# Fitting a nanobody to the oily face of a PilZ domain

How do you cover a patch of protein that is greasy, uneven and edged with charge? This site, on a PilZ domain-containing protein from Vulgatibacter, presents aromatic rings and methionines next to small alanines. A binder has to shield these from water while accommodating the polar groups nearby.

The target sequence: MEAGFPVSLRAEGHTLVRIARNLSMTGLLVDGVEAAPGARFVAELRLPDEQRTLSITCEVLGTVRHDGTRALHFLDLDWDDMFALARFLAPRLG

The starting nanobody: EVQLVESGGGLVQAGGSLRLSCAASGSISRIVLMGWYRQAPGKQRVVVASIFIDGITWYSNSVKGRFTISRDNAKNTVYLQMNSLKPEDTAVYYCWLFDTSGNAYWGQGTQVTVSS

The predicted pose of the binder on its target:
Amino acid sequence: MEAGFPVSLRAEGHTLVRIARNLSMTGLLVDGVEAAPGARFVAELRLPDEQRTLSITCEVLGTVRHDGTRALHFLDLDWDDMFALARFLAPRLG
Amino acid sequence: EVQLVESGGGLVQAGGSLRLSCAASGSISRIVLMGWYRQAPGKQRVVVASIFIDGITWYSNSVKGRFTISRDNAKNTVYLQMNSLKPEDTAVYYCWLFDTSGNAYWGQGTQVTVSS
Repeated sequence: MEAGFPVSLRAEGHTLVRIARNLSMTGLLVDGVEAAPGARFVAELRLPDEQRTLSITCEVLGTVRHDGTRALHFLDLDWDDMFALARFLAPRLG
Repeated sequence: EVQLVESGGGLVQAGGSLRLSCAASGSISRIVLMGWYRQAPGKQRVVVASIFIDGITWYSNSVKGRFTISRDNAKNTVYLQMNSLKPEDTAVYYCWLFDTSGNAYWGQGTQVTVSS
């Protein structure tokens, strides 16, 4: 789904706030990430319908896309985060 | 009242293939997400693969490129094709589903053993 919401990206004690341009069950597209492919972040997602913040380990894929975004792939989805994503995304399809 | 039945597990040599199936029956609301997790003795359960209602799939890095998840919506069935099996894939594999009502269901599990 296309989106325009802030996401916190945490690595080695540093936190960056960026805009997520797209969210799916497999990852997100985020503005302004200048890390190498394979770099890992913990993405903190605060979904509107959820009471808790999701903390998902992500890996940076490829290079910066044509539109200036970077793909982050979810590496270690646990059960609760997966269900929260599905709950959020299902009614927003179409 | 929802029942999940796994099949297709067994013993296989390293490098071999297995196909797991999981059929859902009972009073099932619309299915949003289906998938598989596994648990080896003494280890935490790990989500292996999932398939969302729109067809998008997710795989853990340990199985990506070797395992393929698919679903047959008409039969409420999810499949896991497991290729290039390794001894570290040895585990009990459980299917699960998540419906539009927010309910989650799990199967009883099927043993997969990969010998070297």

Numbering runs sequentially along each chain, without an antibody scheme. All structures here are computed, and every verdict on binding is a prediction from a modeled interface, never a measurement.

The target's W79, M82, F83, A86, R87, A90 and L93 form a helical face, flanked by M25, T26 and the stretch from F74 to L77. Each mutant is built on and compared with the reference, the best design so far.

## The helical face

The first mutant, L33I with F98W, comes out far behind in the prediction. In the reference, the binder's L33 in CDR1 lies against target M25, M82, F83 and A86, while its F98 in CDR3 covers F83, A86 and R87. The mutant has no reliable pose. Tryptophan may crowd the helix, but the two mutations cannot be judged separately.

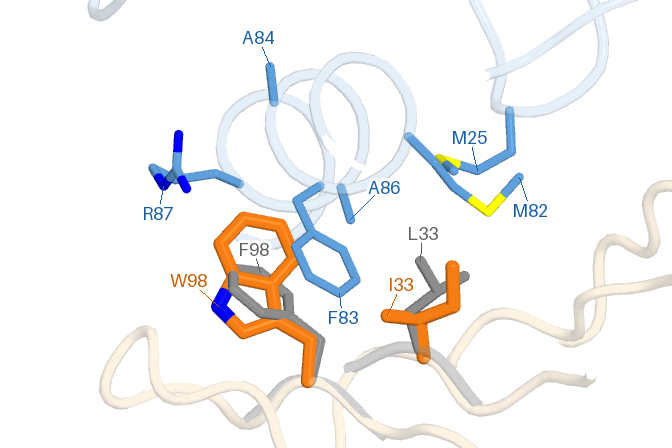
F98W and L33I overlaid on the reference pose near target M25, F83, A86 and R87, with old side chains gray, new ones orange and target residues blue. These views use one predicted model apiece and draw its polar contacts as dashes; the text counts only contacts that most of the models share.

L33K with S50G is predicted to impair binding severely. Both original residues touch target M82, and the mutant finds no convincing placement. Lysine would bring a charge into oily surroundings, while glycine removes the serine's side chain altogether.

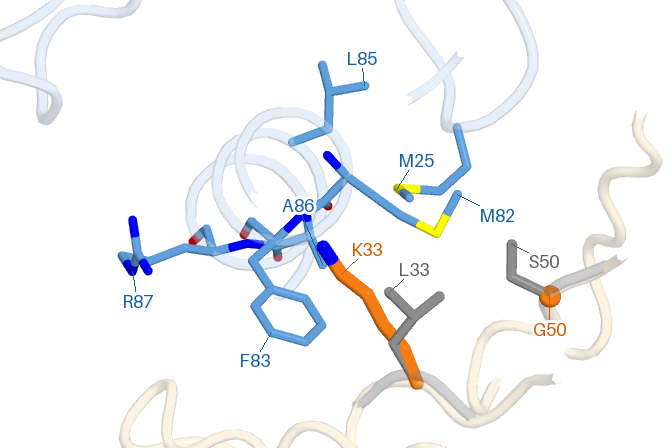
L33K and S50G on the reference pose, near target M25, M82, F83 and A86.

Pairing S50I with F98L is predicted to diminish binding sharply, again leaving the pose uncertain. Both new residues are hydrophobic, so greasiness alone seems insufficient: leucine lacks the flat ring that meets target F83 and R87.

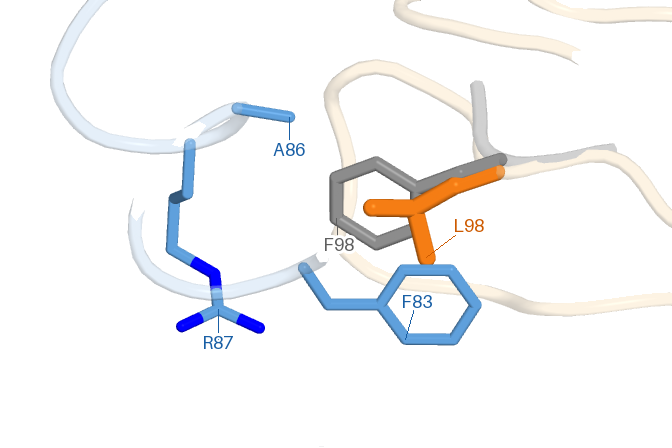
F98L on the reference pose, beside target F83, A86 and R87.

## CDR2 and the flanking loops

W58Q with A104G falls far behind in the prediction. The binder's W58 rests against target T26, L77 and M82 and hydrogen-bonds to the backbone of F74; its A104 touches target F83. The mutant cannot be placed reliably. Glutamine can donate a hydrogen bond, but offers little of tryptophan's broad surface.

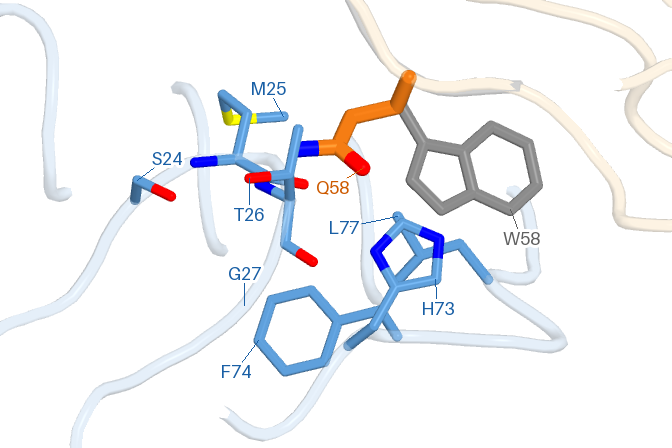
W58Q on the reference pose, near target T26, F74 and L77.

I56G with W58Y is predicted to impair binding. The binder's I56 only grazes target S24, M25 and T26, so the tryptophan looks like the larger sacrifice. Tyrosine stays aromatic but puts its hydrogen-bond donor elsewhere, and no trustworthy pose emerges.

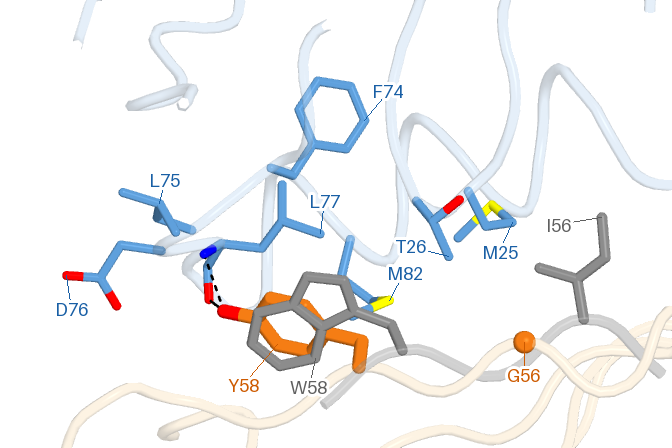
W58Y and I56G near target M25, T26, F74 and L77.

I56K with W58L also comes out behind in the prediction, its placement unresolved. Leucine's side chain cannot hydrogen-bond to the backbone of target F74, and lysine adds a charge beside target M25.

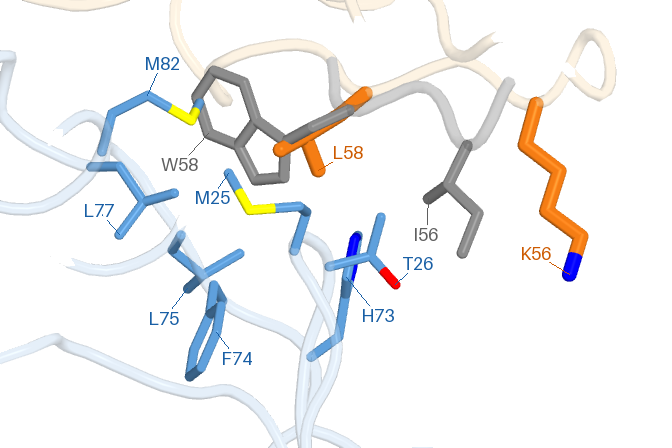
W58L and I56K near target M25, T26, F74 and L77.

The triple mutant L33I, W58Y and F98L is predicted to diminish binding. It alters residues facing both the helix and the flanking loops, and yields no dependable pose. Each mutation has already appeared in a losing pair, so none can be singled out.

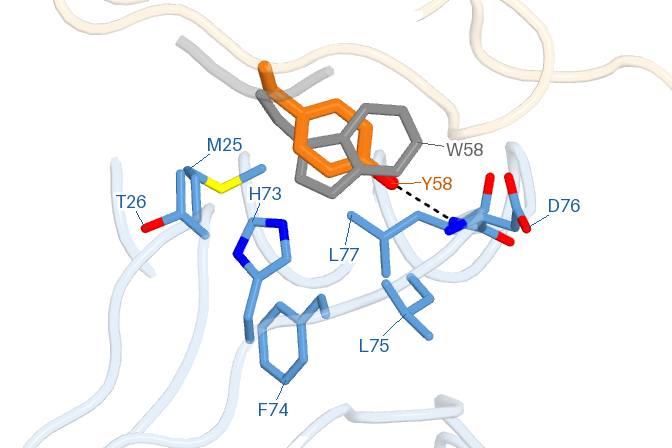
W58Y beside target T26, F74, D76 and L77.

T57P with T100N comes out ahead in the prediction. The binder's position 57 skims target T26 before and after, and position 100 makes no lasting contact either way. Elsewhere, framework R45 now leans against target W79. Proline might stiffen CDR2, but the local contacts do not explain the gain. Both mutations enter the reference.

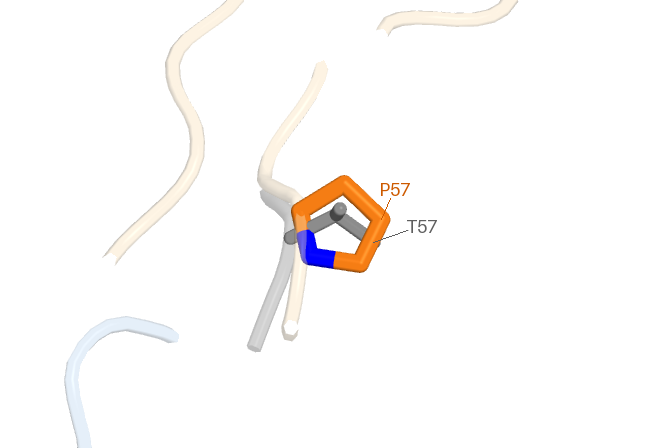
T57P, with no target residue close enough to be drawn.

## CDR1 and the far end of the helix

L33D with I53L is predicted to impair binding heavily. The binder's I53 only brushes target L93, whereas L33 sits among target M25, M82, F83 and A86. No clear pose remains, plausibly because burying aspartate there would strip water from a charge with no partner.

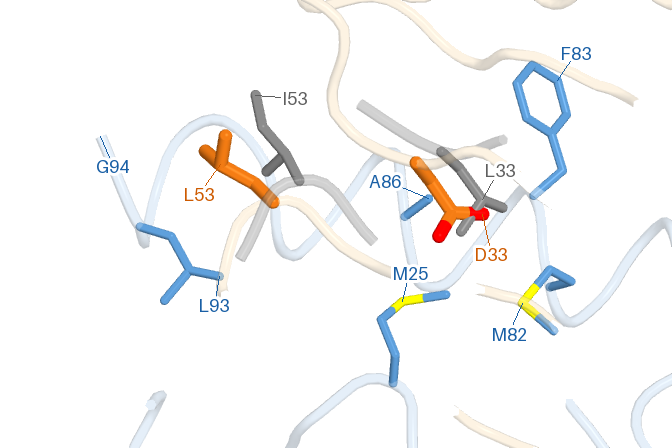
L33D and I53L near target M25, M82, F83, A86 and L93.

L33Q with F52Y lands far behind in the prediction, also without a credible pose. The binder's F52 lies against target M25, A86, L89, A90 and L93. An amide at 33 and a hydroxyl at 52 both add polarity to a region that probably has few hydrogen bonds to offer.

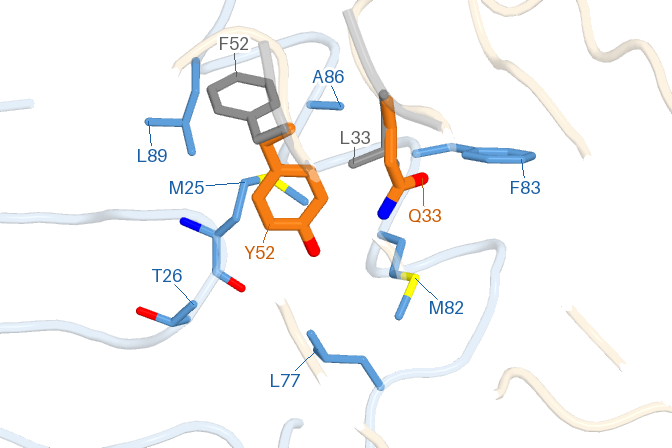
F52Y and L33Q on the reference pose, near target M25, M82, A86 and L89.

L33I with D99E is predicted to boost binding. I33 keeps target M25 and A86, lets go of M82 and F83, and reaches A90, which E99 lightly touches where D99 had no stable contact. The binder's V32 gains target G94, and its N61 makes a backbone hydrogen bond to target D76. Meanwhile, binder S50 loses M82, and binder F52 loses M25 and A86.

Both mutations are kept. Since L33I is tolerated here, its earlier defeats may owe more to the accompanying changes at 98 or 58.

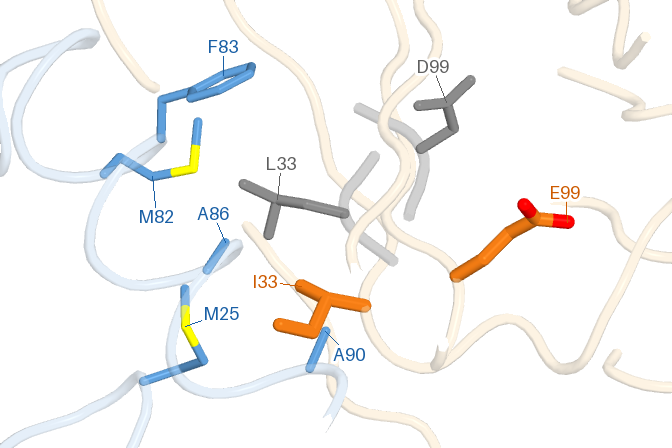
L33I and D99E near target M25, M82, F83, A86 and A90.

## CDR3 and CDR2 on either side of the helix

I56G with A104G is predicted to diminish binding greatly. Glycine at 56 gives up a faint touch on target T26, glycine at 104 loses target F83, and the binder's V32 parts from target G94. Even alanine's methyl group may matter, though two glycines could also loosen the loops.

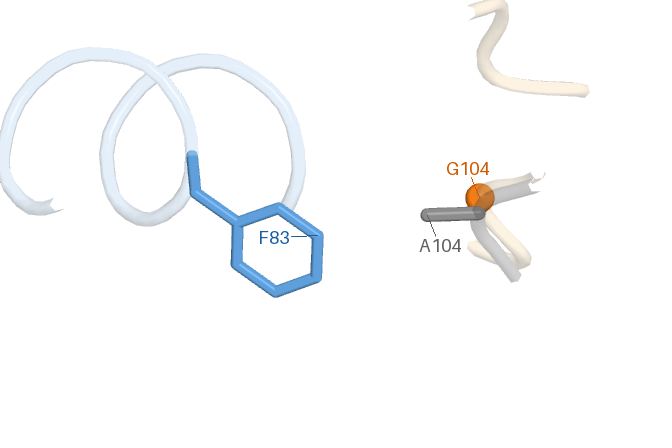
A104G beside target F83.

W96Y with F98Y comes out well behind in the prediction. The binder's W96 covers target W79 and M82, next to F98 on target F83, A86 and R87. Both replacements are aromatic, yet the pose becomes uncertain, suggesting that ring shape or added hydroxyls matter here.

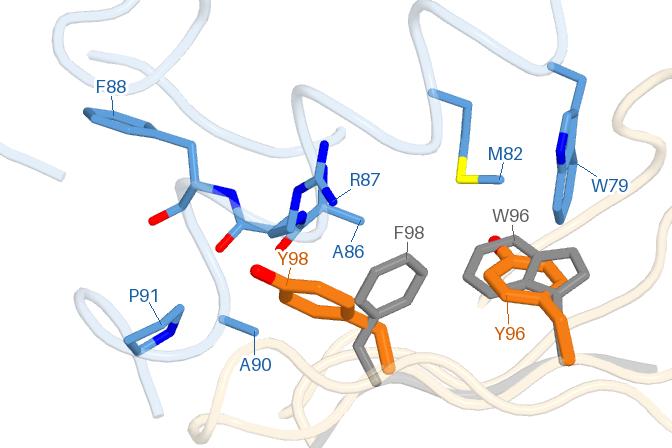
F98Y and W96Y on the reference pose, near target W79, M82, A86 and R87.

D54E with I56G is predicted to impair binding substantially. E54 just reaches target L93, which D54 no longer holds, and G56 loses target T26. The binder's R45 gains a salt bridge to target D80, and backbone hydrogen bonds link binder R45 and V47 to target W79 and L77, respectively. But binder V32, I33 and F52 lose target G94, A90 and L93, in that order. The new polar bonds apparently cannot make up for weaker packing at the helix's far end.

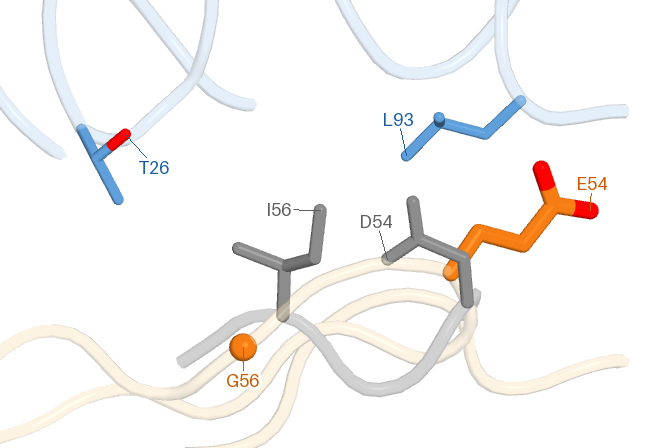
I56G and D54E near target T26 and L93.

W58T with W96Y trails by a wide margin in the prediction, with no secure pose. It removes tryptophans from two patches: binder W58 against target T26, D76, L77 and the F74 backbone, and binder W96 against target W79 and M82. The smaller replacements probably leave both poorly covered.

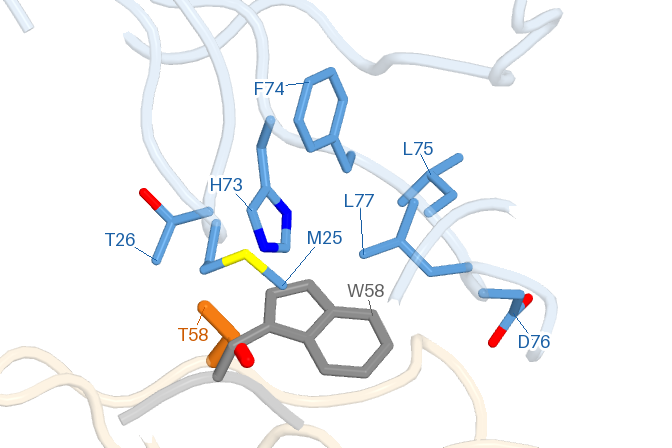
W58T near target T26, F74, D76 and L77.

R30L, F52L and P57V together are predicted to improve binding. L52 keeps target L93 and regains M25, while the binder's I33 extends to L93. Positions 30 and 57 still only skim target G94 and T26. Binder R45 gains the salt bridge to D80 and the backbone bond to W79, although binder V32 loses G94 and binder N61 loses its bond to D76.

Leucine may fit this hydrophobic corner better than a rigid ring, but its share of the gain is unknown. All three mutations join the reference, so proline at 57 is evidently dispensable.

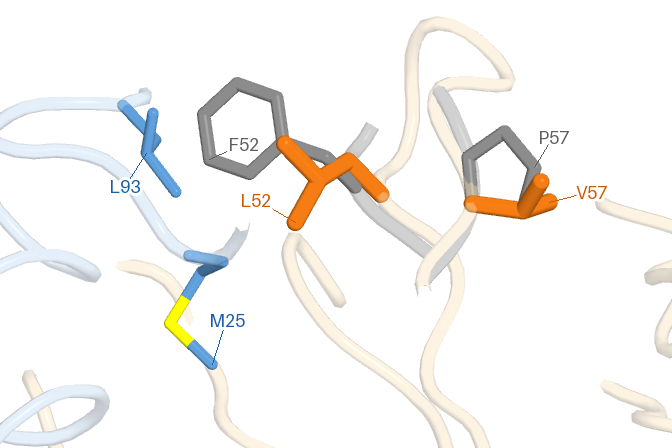
F52L and P57V with target M25 and L93.

W96L with G102F is predicted to diminish binding steeply, and the mutant has no firm placement. Leucine offers less surface than W96 to target W79 and M82. The binder's G102 sits just off target R87, A90 and P91, where a phenyl ring may not fit.

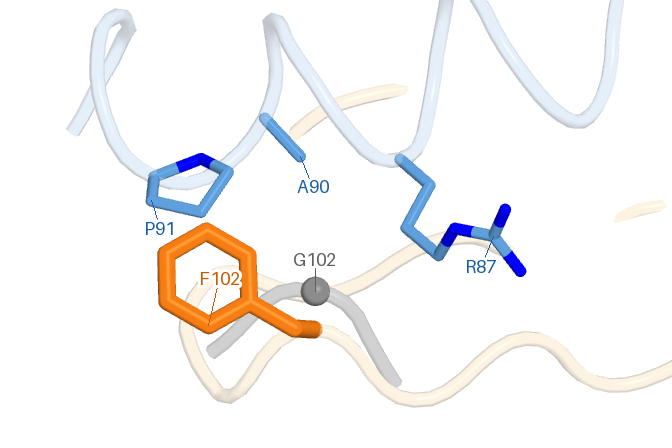
G102F on the reference pose, near target R87, A90 and P91.

## What this target wants

The best design carries R30L, L33I, F52L, T57V, D99E and T100N. It comes out far ahead of the start in the prediction, with moderate confidence in its modeled interface.

Its sequence: EVQLVESGGGLVQAGGSLRLSCAASGSISLIVIMGWYRQAPGKQRVVVASILIDGIVWYSNSVKGRFTISRDNAKNTVYLQMNSLKPEDTAVYYCWLFENSGNAYWGQGTQVTVSS

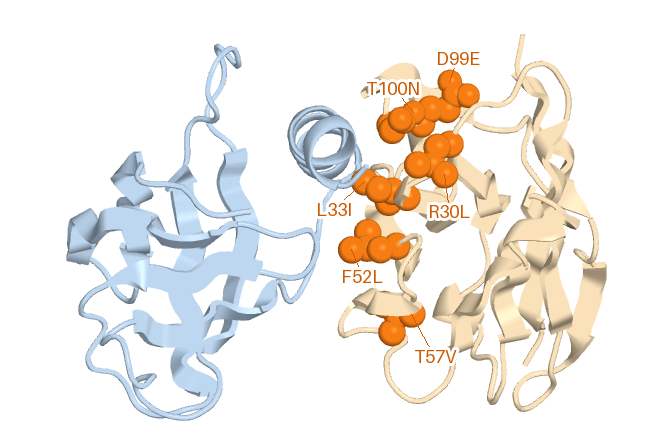
The final complex, with the target pale blue, the binder pale orange and side chains that differ from the start as orange spheres.

The predictions favor an aromatic core on the binder: W96 over target W79 and M82, F98 across M82, F83, A86 and R87, and W58 along the flanking loops, bonded to the F74 backbone. Every mutant replacing one of these falls behind, though always with other mutations present. Binder Y37, V47 and W106 complete the cover of target W79.

Toward target M25, A90 and L93, the predictions favor aliphatic side chains, supplied by binder V32, I33 and L52. Polar bonds line the edge, where binder R45 pairs with target D80, binder S60 with target D76, and the backbones of binder V47 and N61 with those of target L77 and L75.

On the binder, the predictions argue against charged or polar residues at 33, glycine at 56 or 104, and substitutes for the core rings, even other aromatics.